Designing a minibinder for bacterial 8-amino-7-oxononanoate synthase

Target sequence: MVMSLMQSPPAAKTLIDGTEFDYFCGTGYFALHGHPDLIDAACHATQQYGLGPATRTFDHPVLLAVETQAARFFDTEAAHYYVSGYLGNTLLLKGLAPDYDVILIDSESHYSVFDGAAASGKPTVRFAHADPDALRDTLRATLKPGQRPLVITDGIFPTSGRIAPLPAYHQILKDYDQALLCVDDAHATGVLGKKGQGTLEYLGLQGEGCYSSGTLSKALGGFGGIIAGSESFIKKVALKGASPVPLAAAAASATALSLLMQQPHLRQTLWDNARYAKAAFRAMGFTDIPDTPVPFFCLSGGGLDYKTIQEELHKQGRAVLYIPEGGYTEVPAGGAIRIAIFSTHTKAQIDCLVAAVSVLLR

Starting binder: MSAKELLEKQKKELEKKLEKADDEEKEDIEDIIEAVEKLIEVVDSGDEEKFEKAKEETIEAFLRYDHIMLRKQSKYVELNKKKR

All structures and binding outcomes here come from a predictive model, and none has been measured in an assay.

Does F51H/L70E, in the binder's third helix, help or hurt?

Prediction: It helps greatly. The starting design cannot be placed on the target with confidence, but this mutant can. Binder Glu70 forms a salt bridge with target Arg275, while His51 finds no steady partner. The new charge pair is the likelier cause, though neither mutation is tested alone. This mutant becomes the baseline, the best design so far, on which the next is built and judged.

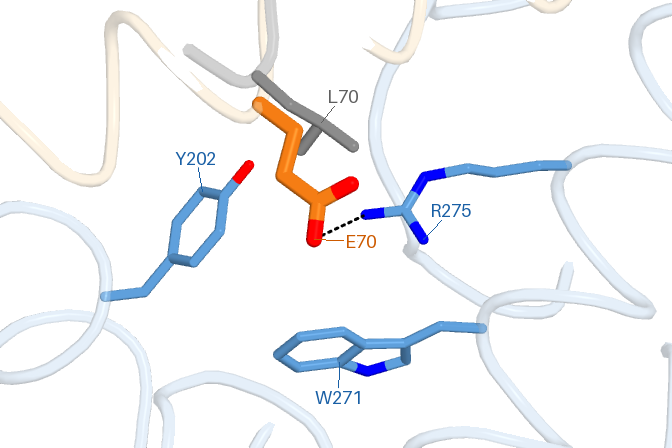
L70E near target Tyr202, Trp271 and Arg275, with the old side chain in gray, the new one in orange and target residues in blue. Each close-up shows one of several predicted models, with close polar atoms joined by dashes; the text goes by what most predictions agree on, which may be fewer bonds.

Is L39V/V77L an upgrade?

Prediction: No, a downgrade. In the second helix, Leu39 grazes target Ala283, and the shorter valine loses that touch. In the third, Val77 rests against target Leu203 and Gly204, whereas leucine only skims that stretch. Binder Gln73 also loses its packing against target Tyr202. The extra length at 77 may fit this surface poorly. The baseline stays.

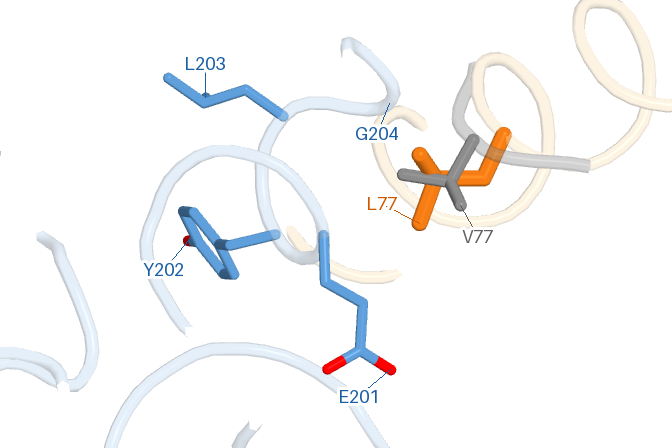
V77L beside target Glu201, Tyr202, Leu203 and Gly204.

What is the verdict on A3M/L63Y/Y65K?

Prediction: Strongly detrimental. Two changes look attractive: Met3, in the first helix, turns a faint contact with target Met284 into packing, and Lys65, in the third, does better than tyrosine's light touch by pairing with target Asp291. However, Leu63 lies against target Arg275, Tyr276 and Ala279, and tyrosine there loses Ala279. A bulky ring may not suit that spot, although the blame cannot be separated. All three are discarded.

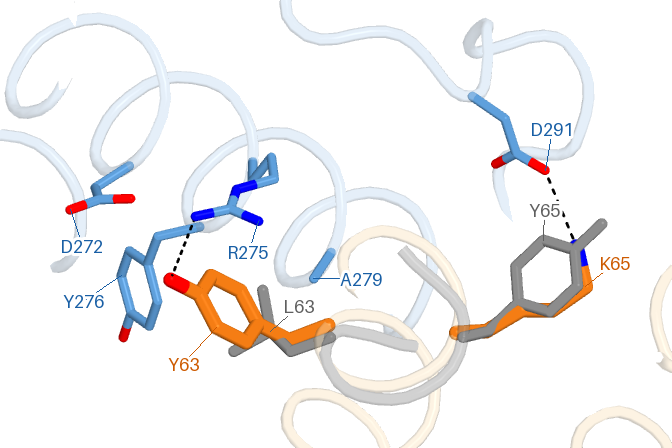
L63Y and Y65K with target Arg275, Tyr276, Ala279 and Asp291.

Does E60R/M69L, in the third helix, help or hurt?

Prediction: It helps. Met69 only brushes target Asp291, while leucine packs against it, perhaps because a branched, less flexible side chain settles more readily. Position 60 has no steady target contact as glutamate or arginine, so contacts cannot explain any effect of that charge reversal. Both mutations join the baseline.

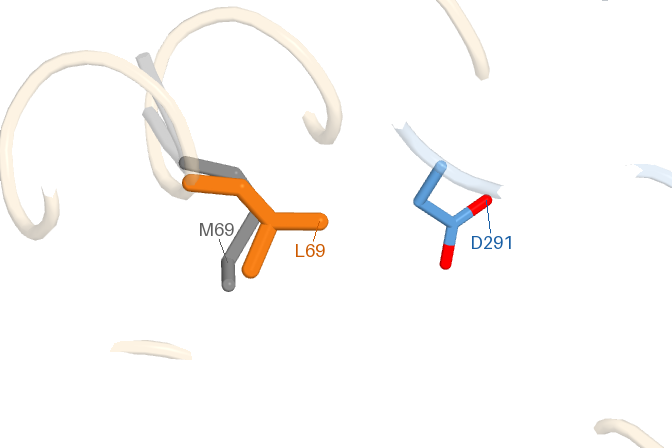
M69L next to target Asp291.

Is L6M/Y76K an upgrade?

Prediction: No, a step down. In the first helix, Met6 keeps leucine's contact with target Gly285 and adds Phe286, and binder Glu13 gains a hydrogen bond to target Thr287. In the third helix, though, Tyr76 covers target Pro167 and Leu203, and lysine gives up both. Binder Asn80 also loses its hydrogen bond to the backbone of target Gly204. Taking a ring off a nonpolar patch is the probable cost. The baseline is unchanged.

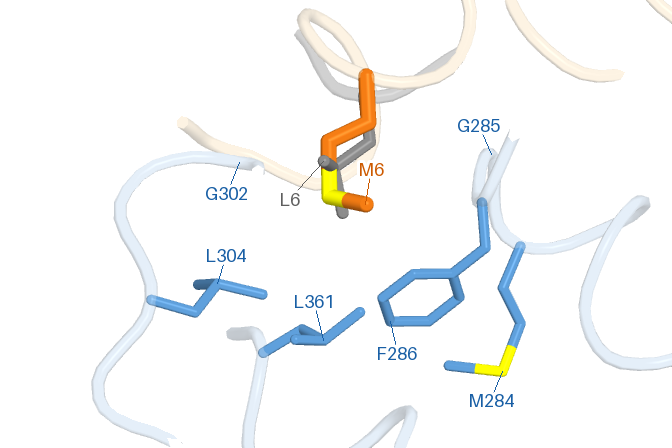
L6M among target Met284, Gly285, Phe286, Gly302, Leu304 and Leu361.

What is the verdict on L6M/L39F/I68L?

Prediction: Beneficial. Met6 again extends from target Gly285 to Phe286. Phe39 grazes target Ala283 just as leucine does, and position 68, in the third helix, has no steady target contact either way. The gain comes even though binder Gln10 stops packing against target Gly285, and Val77 against target Leu203. Methionine's reach may contribute, which would point to Y76K as the previous mutant's problem, but it is not isolated. All three mutations carry forward.

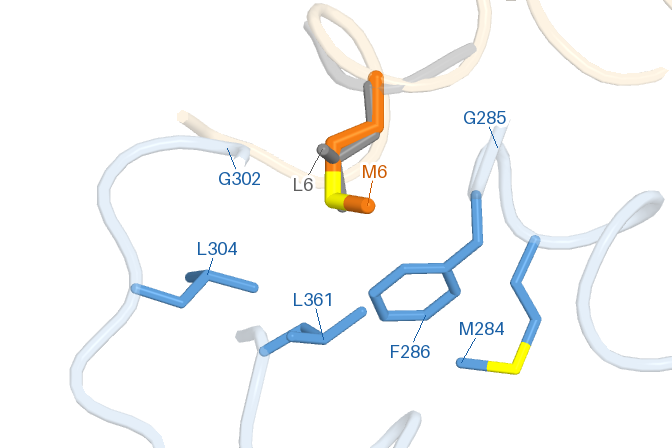
L6M with target Gly285 and Phe286 and the nearby Leu304 and Leu361.

Does F62L/D66N, in the third helix, help or hurt?

Prediction: It hurts badly. Leu62 meets the same target residues as phenylalanine: Ala279, Arg282 and Ala283. Asp66 forms a salt bridge with target Arg282, despite lying near the like-charged Asp291. Neutral asparagine hydrogen-bonds to Asp291 and packs against it and Arg275, but forfeits the bridge. Binder Glu13 gains a hydrogen bond to target Thr287, while Gln10 loses its bond to the backbone of target Phe286, and Lys17 and Leu69 lose hold of target Asp291. Easing the repulsion apparently cannot repay these losses. The baseline stands.

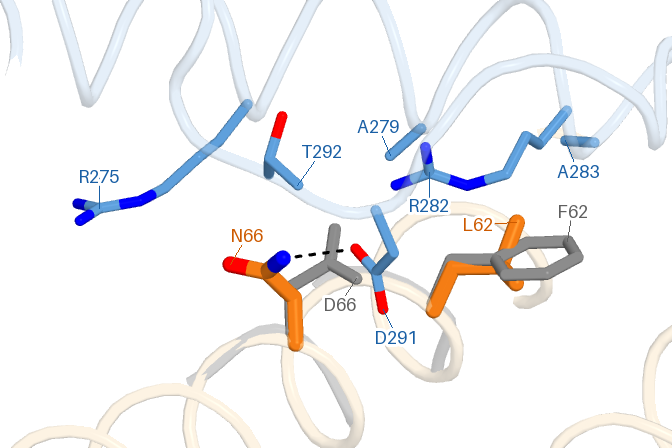
F62L and D66N with target Arg275, Ala279, Arg282, Ala283 and Asp291.

Is S2N/H51F an upgrade?

Prediction: Yes, an upgrade. His51 only brushes target Arg362, whereas the restored phenylalanine packs against it and Met284. In the binder's opening loop, Asn2 lightly touches target Leu361, where serine has no steady contact. Binder Met6 now reaches target Leu361, Phe39 packs against target Met284, and Glu48 forms a salt bridge with target Arg362. The nonpolar ring plausibly draws this cluster together, suggesting that the first mutant gained in spite of F51H. This is the new baseline.

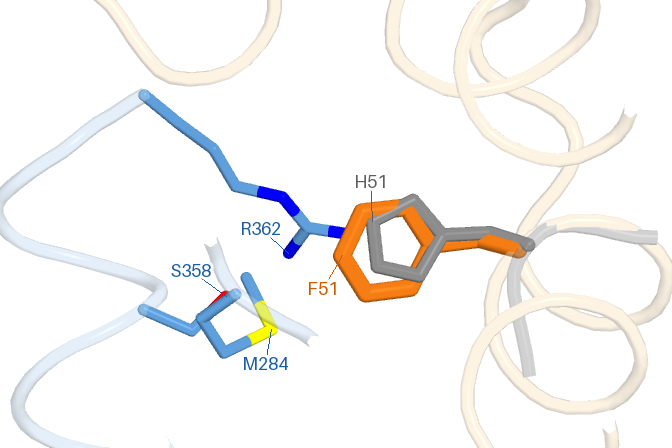
H51F beside target Met284, Ser358 and Arg362.

What is the verdict on E13P/R84K?

Prediction: Detrimental. Glu13 packs against target Thr287, and proline loses that contact. Proline also tends to distort helices, which may be why nearby Gln10 lets go of the backbone of target Phe286. At the binder's tail, Lys84 keeps arginine's hydrogen bond to the backbone of target Gln206 but not its packing. Neither mutation is kept.

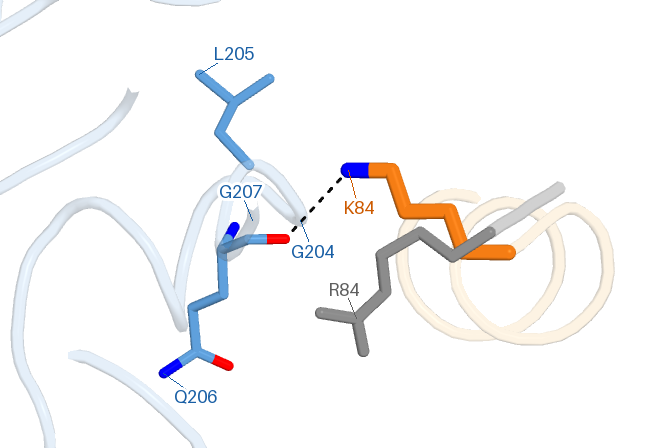
R84K near target Gly204, Leu205, Gln206 and Gly207.

Does E48K/L63G, in the third helix, help or hurt?

Prediction: It hurts severely, and the binder can no longer be placed reliably. Lys48 puts a positive charge where glutamate pairs with target Arg362. Gly63 removes the side chain lying against target Arg275, Tyr276 and Ala279, and may loosen the helix. Either could be responsible. The baseline holds.

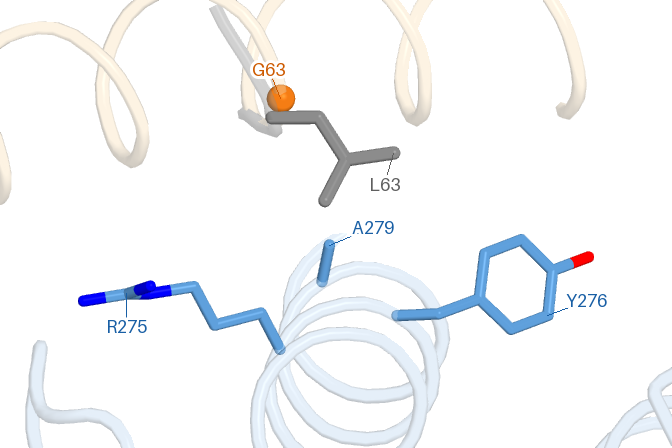
L63G overlaid on the baseline's pose, with target Arg275, Tyr276 and Ala279.

Is A3F/F39L an upgrade?

Prediction: No, a downgrade. Ala3 just touches target Leu361, while phenylalanine packs against target Met284 and Arg362. But Leu39 gives up the ring's contact with Met284 and only grazes Ala283. Binder Lys55 also leaves Met284, Met6 leaves Leu361, and Gln10 loses its bond to target Phe286, although Glu13 gains one to target Thr287. The added ring may displace useful neighbors, or the removed one may be missed. Both mutations are dropped.

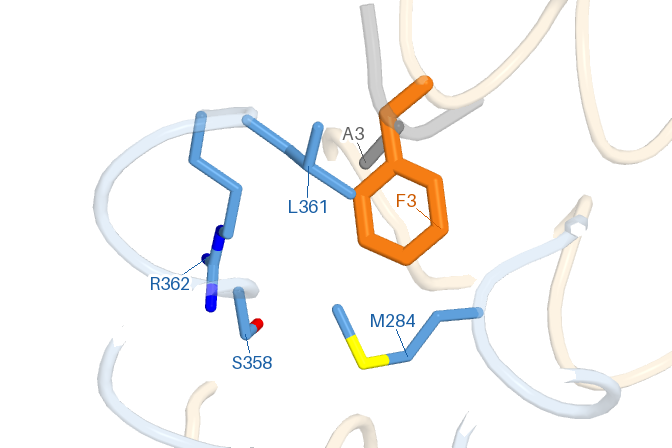
A3F with target Met284, Ser358, Leu361 and Arg362.

What is the verdict on L7I/Q10R/F51W?

Prediction: Very detrimental, with no dependable binding pose. In the baseline's first helix, Leu7 skims target Ala283, Met284 and Gly285, while Gln10 hydrogen-bonds to the backbone of target Arg282 and Phe286. Arginine is longer and lacks glutamine's acceptor oxygen, so it may not reproduce those bonds. Tryptophan may also crowd Phe51's place against target Met284 and Arg362. The causes cannot be untangled, and the baseline remains.

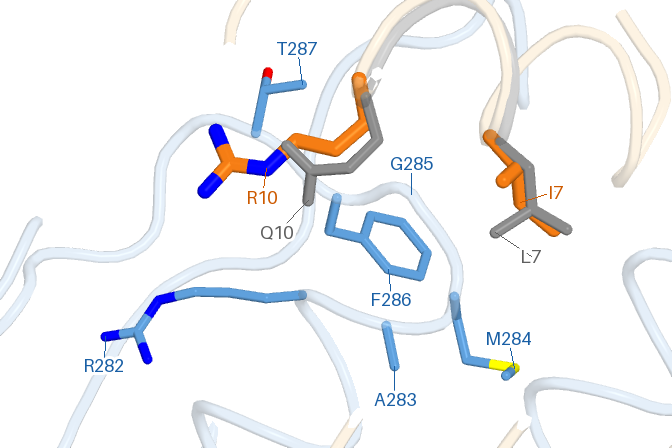
Q10R and L7I along the target stretch from Arg282 to Thr287.

Does F51Y/F62L help or hurt?

Prediction: It hurts. Tyr51 stays against target Arg362 and adds a hydrogen bond to Ser358, but loses Met284. Leu62 again keeps phenylalanine's partners, perhaps covering them less fully. Binder Glu13 gains its bond to target Thr287, while Met6, Gln10 and Lys17 lose contacts with target Leu304, Phe286 and Asp291, respectively. The Gln10 and Lys17 losses occur in both F62L mutants, hinting that the ring at 62 helps position the first helix. The baseline is retained.

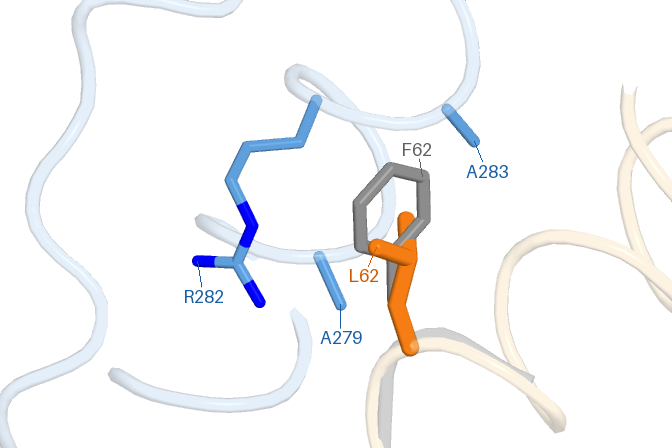
F62L against target Ala279, Arg282 and Ala283.

Is F62K/E70R an upgrade?

Prediction: No, a steep downgrade that leaves the pose uncertain. Lys62 replaces a ring with a positive charge beside target Arg282 and the nonpolar Ala279 and Ala283. Arg70 replaces the glutamate that pairs with target Arg275. Repulsion at either arginine is a reasonable explanation. Neither mutation is adopted.

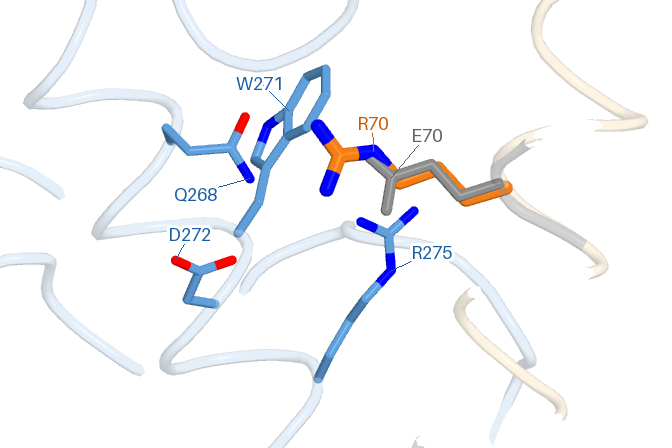
E70R overlaid on the baseline's pose, with target Gln268, Trp271, Asp272 and Arg275.

The best design overall is the baseline reached with S2N/H51F. It differs from the start by S2N/L6M/L39F/E60R/I68L/M69L/L70E, has a confidently modelled interface and is predicted to bind far better.

Final binder: MNAKEMLEKQKKELEKKLEKADDEEKEDIEDIIEAVEKFIEVVDSGDEEKFEKAKEETIRAFLRYDHLLERKQSKYVELNKKKR

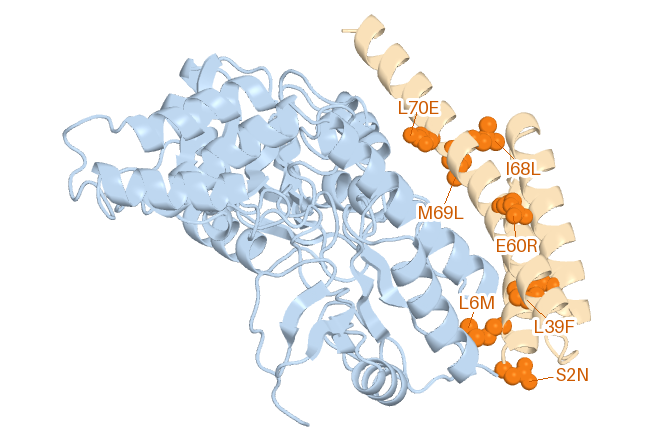
The final complex, with the target in pale blue, the binder in pale orange and side chains that differ from the start as orange spheres.

For this target, the predictions favor a third helix that combines nonpolar packing with acidic partners for arginines. Binder Ile59, Phe62 and Leu63 cover the target helix around Tyr276, Ala279 and Ala283, while Phe39 and Phe51 meet target Met284. Binder Glu48, Asp66 and Glu70 pair with target Arg362, Arg282 and Arg275, respectively.

In the first helix, they favor a flexible nonpolar Met6, Gln10 for backbone hydrogen bonds and Lys17 opposite target Asp291. Toward the tail, they favor keeping aromatic Tyr76, compact Val77, and polar Gln73, Asn80 and Arg84 along the target stretch from Tyr202 to Gln206.

They disfavor removing or reversing the acidic charges, replacing Phe51, Phe62 or Leu63, adding bulk at position 3, and putting proline or glycine at helical contact positions. Because every mutant combines changes, these preferences remain inferences, and a new contact often fails to make up for those lost around it.